Student: The target is a DUF7674 domain-containing protein from Dyadobacter: MRRKVKQGIYKQMQKFADLTRTMITTGKLDRAKKCFSIVESLYITGNAQTKSAISNVYIYSVSGVLEINHLNIEKLFPNTLKKEYIKQINAS

The starting design is a 74-residue minibinder: EDEGEPDLSTSEYIAVVERIFDLEEEAGSAPEFLRKAERVIDRLARLGVAPSNSTAFLLAFAKGLARLKAAEQQ

How does it sit on the target?

Tutor: All structures and outcomes here are computed predictions, with nothing measured in a lab. The binder lays helices 1 and 3 across a helical surface. On helix 1, Thr10, Tyr13, Ile14 and Val17 cover the target's Lys15, Asp18, Leu19 and Thr22, while Phe21 nestles among target Met23, Arg31, Lys34 and Cys35. Nearby acids form salt bridges: Glu18 with target Lys28, Asp22 and Glu25 with target Arg31, and Glu24 with target Lys34.

On helix 3, Phe57 and Phe61 meet around the target's Phe16, and Leu65 and Leu68 rest against its Lys34 and Ile38.

Student: What does Val17Phe + Leu65Tyr do to the binder?

Tutor: Predicted binding is greatly reduced. Phe17 keeps valine's contact with target Leu19 and also reaches Phe16, while Tyr65 lies against target Lys34 and Ile38 as leucine does. That lysine loses the binder's Phe21 and Glu24 and pairs with Glu72 instead. The larger rings may crowd the interface, but neither mutation can be blamed alone. The starting design remains the current lead.

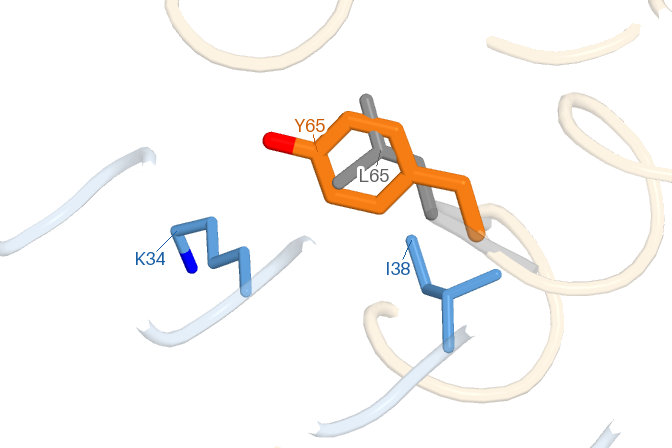
Leu65Tyr beside target Lys34 and Ile38, with the old side chain gray, the new one orange and target residues blue. Only one of the repeated predictions is pictured each time, with dashes for its possible hydrogen bonds; the discussion ignores those that don't recur across predictions.

Student: And Val17Glu?

Tutor: This variant is expected to be a stronger binder and becomes the current lead. Glutamate touches target Leu19 just as valine does, and the gains appear elsewhere on helix 1: Tyr13 hydrogen-bonds to target Lys15, Glu18 meets target Met23, and Phe21 reaches target Leu19. Perhaps replacing a stiff, branched side chain with a flexible one lets the helix settle.

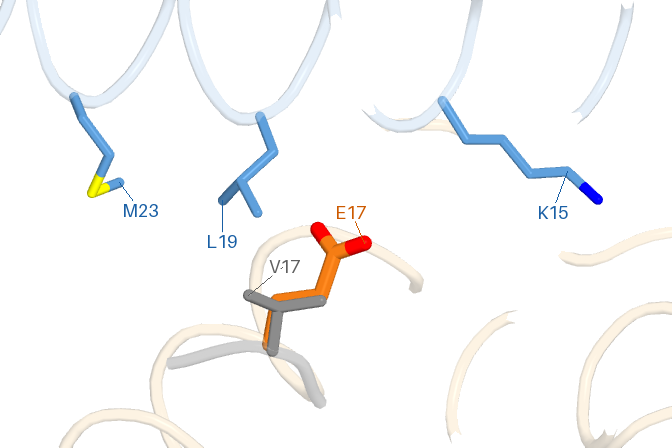
Val17Glu with target Lys15, Leu19 and Met23.

Student: What if that side chain goes altogether, with Glu17Gly?

Tutor: Predicted binding is improved again, so Gly17 is carried forward. Glycine only grazes target Leu19, and the pose shifts. The binder's Leu8 gains a backbone hydrogen bond to target Lys15, Tyr13 meets target Phe16, and Ile14 meets target Asp18. The Tyr13 hydrogen bond, the Glu18 salt bridge and Phe21's contact with target Leu19 are lost. I infer that how the helix seats matters more than what residue 17 itself touches.

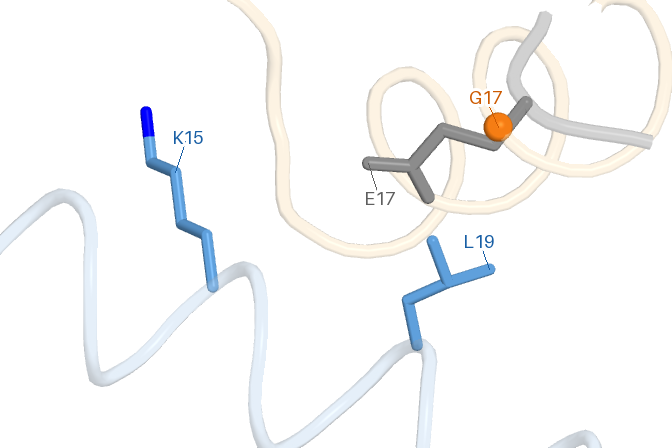
Glu17Gly with target Lys15 and Leu19.

Student: How does Glu3Gln compare with this new lead?

Tutor: Predicted binding is essentially unchanged, and the mutation is not kept. Neither residue at this loop position has a lasting target contact. The binder's Tyr13 slips off target Phe16 at no evident cost.

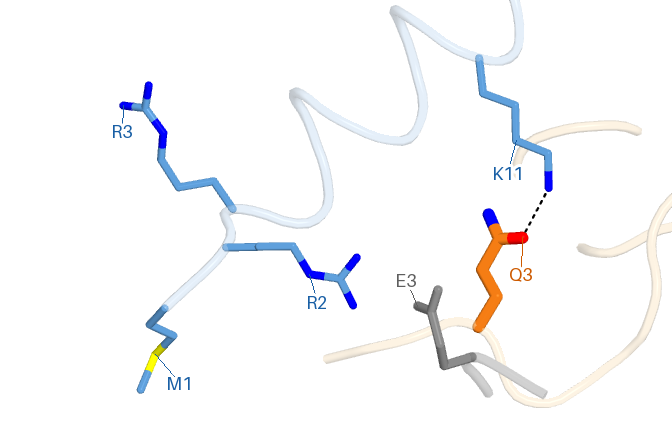
Glu3Gln with target Met1, Arg2, Arg3 and Lys11.

Student: What about Asp22Tyr, on helix 1?

Tutor: It is expected to bind about as well, and Asp22 stays. Aspartate's salt bridge to target Arg31 gives way to a glancing tyrosine contact, and binder Tyr13 again leaves target Phe16. The bridge seems dispensable, possibly because the binder's Glu25 also pairs with that arginine.

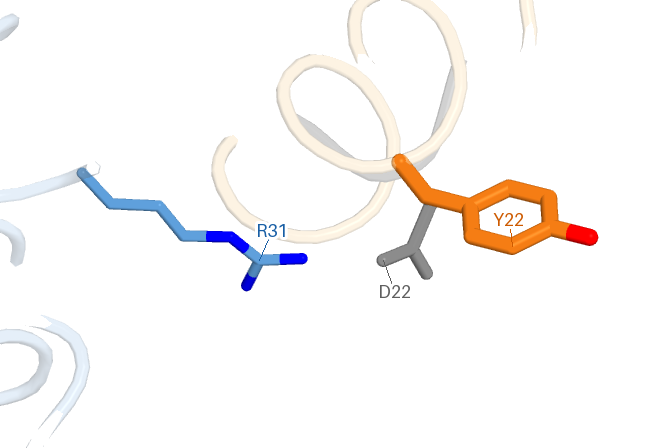
Asp22Tyr beside target Arg31.

Student: And Asp2Glu?

Tutor: Modelled binding holds level, so the current lead stands. In the binder's loop, aspartate just brushes target Arg3, and the longer glutamate finds no regular partner. There appears to be little to lose here.

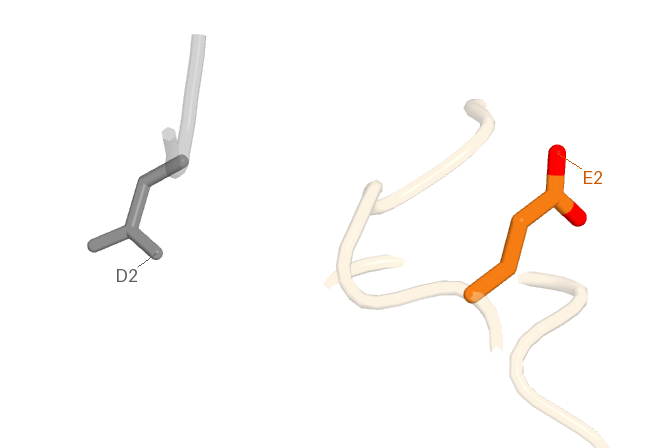
Asp2Glu, with the old binder laid onto the new pose and no target residue close enough to draw.

Student: What happens with Phe21Leu + Leu65Ile?

Tutor: That variant is expected to be a much weaker binder and is dropped. Leu21 still touches target Met23 and Arg31 but lacks the ring's reach to Lys34 and Cys35. Ile65 retains leucine's contacts with target Lys34 and Ile38, while binder Phe57 loses target Ile9. An underfilled site around residue 21 is a plausible cause, though the two mutations are not tested separately.

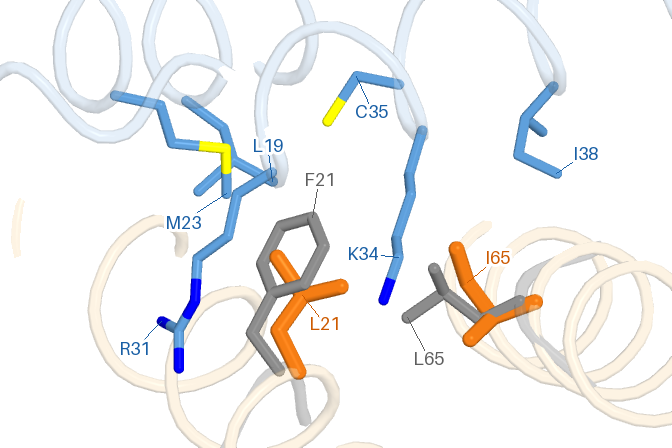
Phe21Leu + Leu65Ile among target Leu19, Met23, Arg31, Lys34, Cys35 and Ile38.

Student: How does Tyr13Phe fare?

Tutor: Predicted binding is about the same, and tyrosine is retained. Either ring on helix 1 lies against target Lys15 and Phe16, suggesting that the hydroxyl adds little. On helix 3, Asn53 gains contact with target Gln12, while Phe57 loses target Leu42 and Phe61 loses target Leu19.

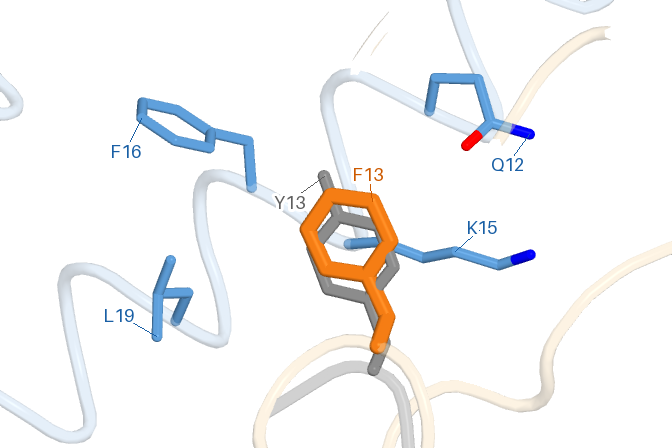
Tyr13Phe with target Gln12, Lys15, Phe16 and Leu19.

Student: What about a ring in the loop, with Glu3Phe?

Tutor: It makes no real difference to predicted binding and is left out. Like glutamate and glutamine, phenylalanine never settles against the target here, so its hydrophobic surface presumably goes unused.

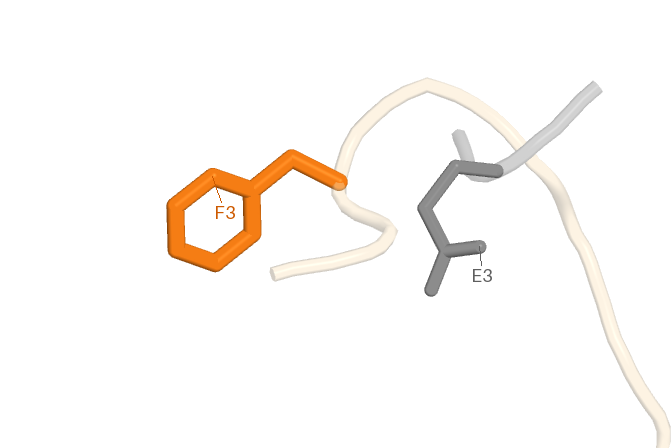
Glu3Phe, with the old binder laid onto the new pose and no target residue within drawing range.

Student: And Phe57Met, on helix 3?

Tutor: Expected binding matches the current lead, which keeps Phe57. Methionine preserves the contacts with target Gln12, Met13, Phe16 and Leu42, though not Ile9. Target Gln12 also gains contact with binder Asn53 and loses its hydrogen bond from Ser54. A flexible hydrophobic chain apparently covers this patch about as well as a ring.

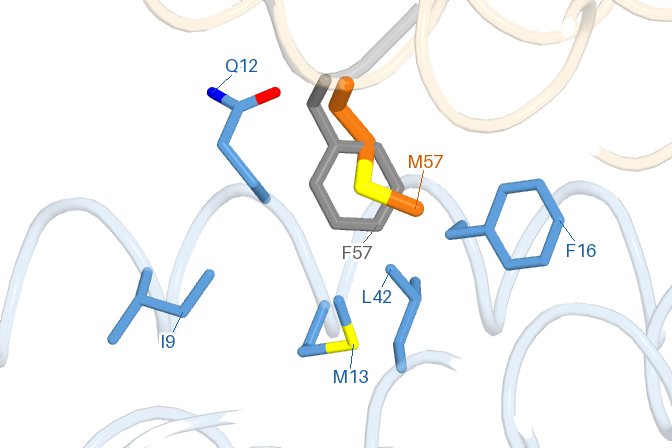
Phe57Met with target Ile9, Gln12, Met13, Phe16 and Leu42.

Student: What does Glu18Gln do?

Tutor: Predicted binding is unchanged, and Glu18 remains. Both similarly shaped side chains reach from helix 1 to target Met23. The salt bridge to target Lys28 is already absent in the current lead, which may explain why the charge is expendable.

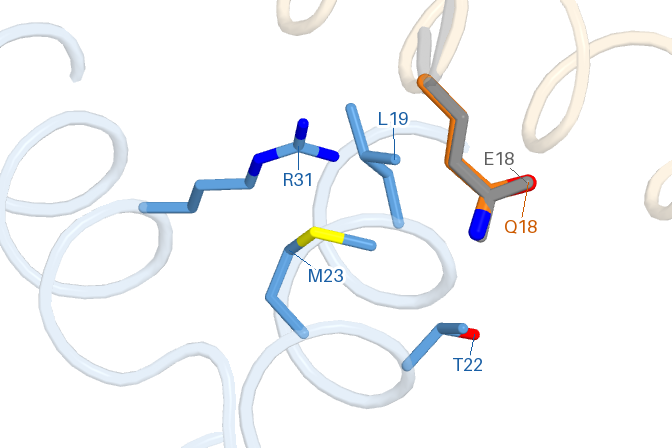
Glu18Gln with target Leu19, Thr22, Met23 and Arg31.

Student: How about Phe21Trp?

Tutor: Predicted binding is sharply reduced, so phenylalanine stays. Tryptophan holds on to target Arg31, Lys34 and Cys35 but loses Met23, and binder Tyr13 parts from target Phe16. The bulkier ring probably cannot sit as snugly between the methionine and the hydrocarbon stems of the arginine and lysine.

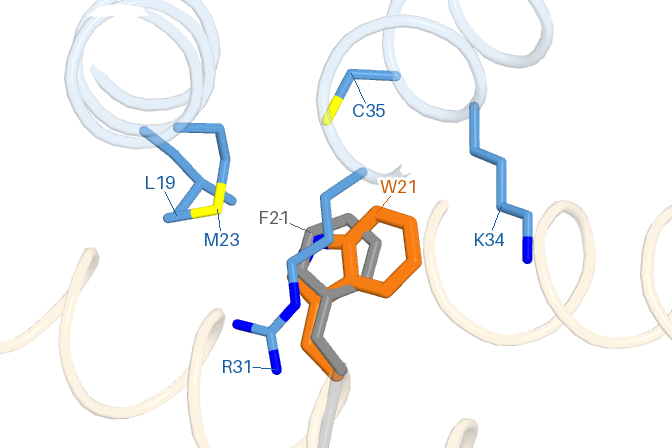
Phe21Trp among target Leu19, Met23, Arg31, Lys34 and Cys35.

Student: And Phe21Asp at the same spot?

Tutor: It too is expected to be a far weaker binder and is discarded. No reliable pose emerges, so its contacts cannot be described. An acid might seem suited to target Arg31 and Lys34, but short, charged aspartate is unlikely to replace the ring's nonpolar packing against them and against Met23 and Cys35.

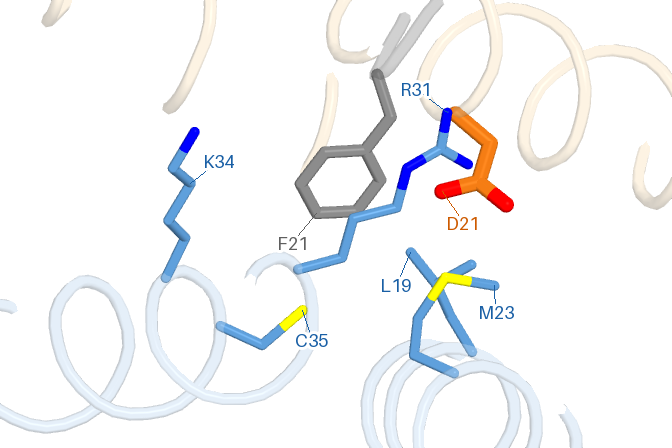
Phe21Asp laid onto the earlier design's pose, with target Leu19, Met23, Arg31, Lys34 and Cys35.

Student: What comes of Ser54Arg, on helix 3?

Tutor: Predicted binding is reduced, and the current lead holds. Serine hydrogen-bonds to target Gln12, whereas arginine simply leans against it. The cause could be the missing bond, the added bulk or a positive charge near target Lys15.

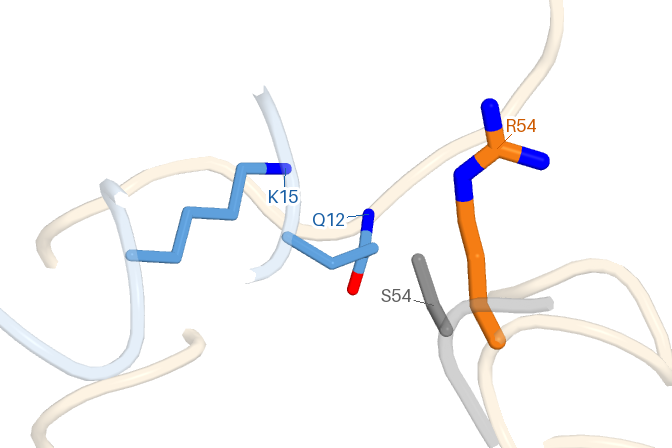
Ser54Arg with target Gln12 and Lys15.

Student: Then what about Ser54Ala?

Tutor: This one is expected to bind much like the current lead and is not adopted. Alanine also gives up the hydrogen bond and scarcely reaches target Gln12. That suggests arginine's penalty comes from its size or charge rather than the lost bond.

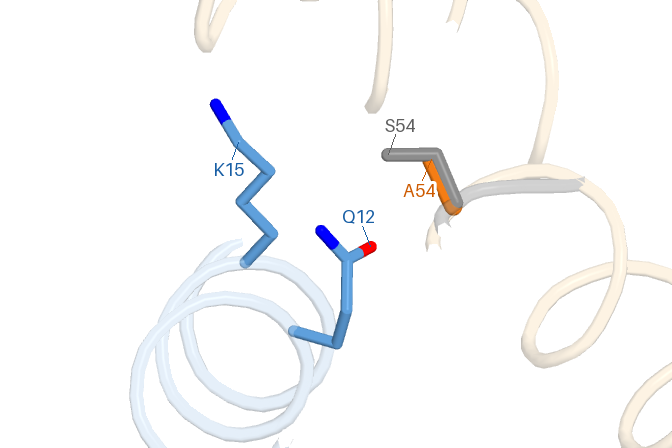
Ser54Ala with target Gln12 and Lys15.

Student: What does the charge reversal Glu25Arg do?

Tutor: Predicted binding hardly moves, and Glu25 is kept. Its salt bridge from helix 1 to target Arg31 is replaced by positive charges close together, which would normally be unfavorable. The contacts do not explain this tolerance.

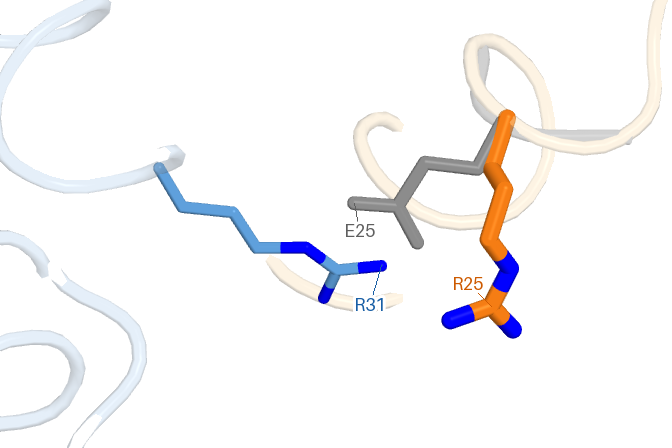
Glu25Arg beside target Arg31.

Student: And Asn53Ser + Ser54Thr?

Tutor: Predicted binding is improved, and both helix 3 mutations enter the current lead. Asn53 skims target Gly8 and Gln12, whereas Ser53 skims only Gln12. Thr54 preserves serine's hydrogen bond to that glutamine while adding a methyl group. The binder's Leu8 loses its backbone bond to target Lys15, and Phe57 loses target Ile9. These contacts offer no clear reason for the gain, and neither mutation can take sole credit.

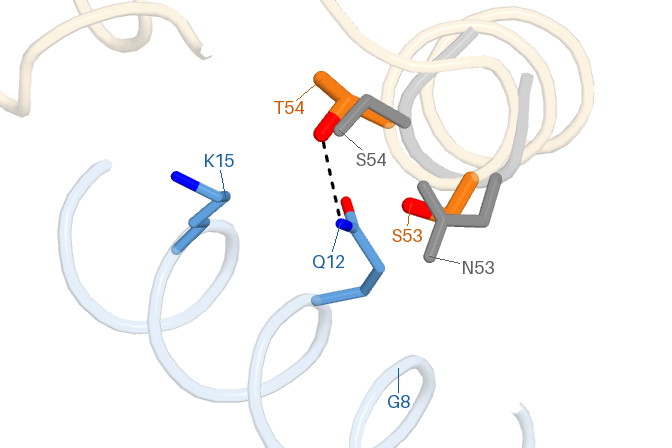
Asn53Ser + Ser54Thr with target Gly8, Gln12 and Lys15.

Student: How does Glu72Leu compare with that?

Tutor: Computed binding is much the same, so Glu72 stays. Near the end of helix 3, glutamate makes only faint contact with target Lys34, and leucine has no consistent partner. The position seems too peripheral to matter much.

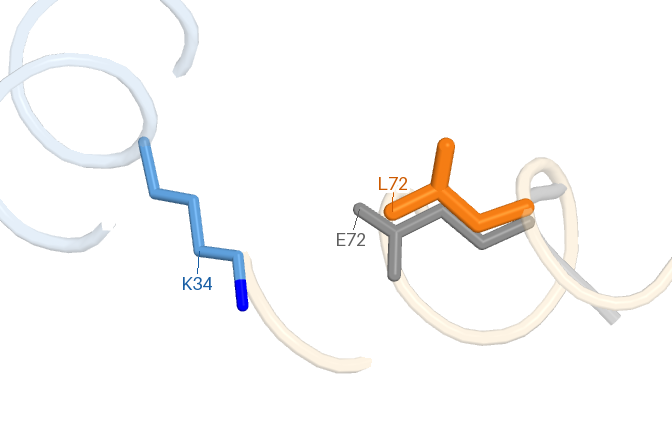
Glu72Leu with target Lys34.

Student: What about Leu68Ser?

Tutor: Predicted binding is effectively unchanged, and the mutation is set aside. Leucine on helix 3 covers target Lys34, Ser37 and Ile38, while serine maintains none of this. That packing may lie too near the rim to contribute much.

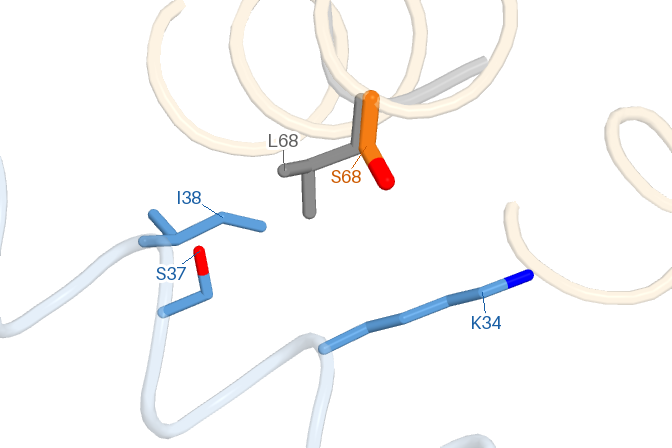
Leu68Ser with target Lys34, Ser37 and Ile38.

Student: Which design ranks highest overall?

Tutor: The one carrying Val17Gly + Asn53Ser + Ser54Thr, which is expected to be a much stronger binder than the start and has a confidently modelled interface. Its sequence is: EDEGEPDLSTSEYIAVGERIFDLEEEAGSAPEFLRKAERVIDRLARLGVAPSSTTAFLLAFAKGLARLKAAEQQ

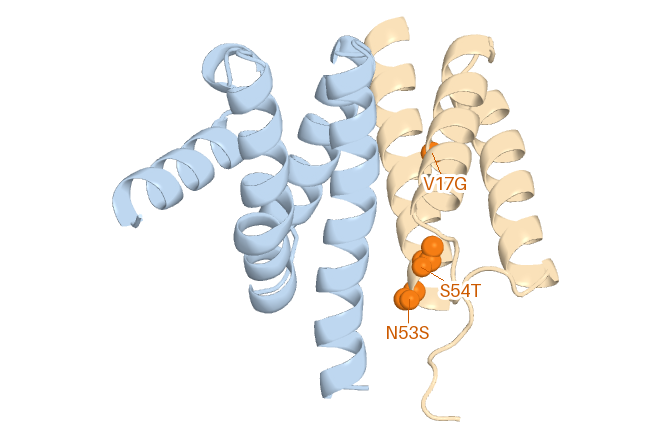
The final complex, with the target pale blue, the binder pale orange and side chains that differ from the start as orange spheres.

Student: So what does this target want from a binder?

Tutor: The predictions favor a well-fitted hydrophobic face, above all phenylalanine at binder position 21, set among target Met23, Arg31, Lys34 and Cys35. The binder's Ile14, Phe61 and Leu65 extend that face over target Phe16, Leu19 and Ile38, though no variant isolates their roles. Position 13 accepts tyrosine or phenylalanine, and position 57 phenylalanine or methionine.

They also favor glycine at 17, ahead of glutamate and then valine, and small residues facing target Gln12, best of all Ser53 with Thr54. The salt bridges from binder Asp22 and Glu25 and the packing of Leu68 each appear dispensable alone, and the mutations at 2, 3, 18 and 72 offer nothing.

They argue against tryptophan or aspartate at 21, arginine at 54, and the pairs Val17Phe + Leu65Tyr and Phe21Leu + Leu65Ile. On this surface, predicted binding seems to depend more on side chains that fit than on added bulk or any one charge pair.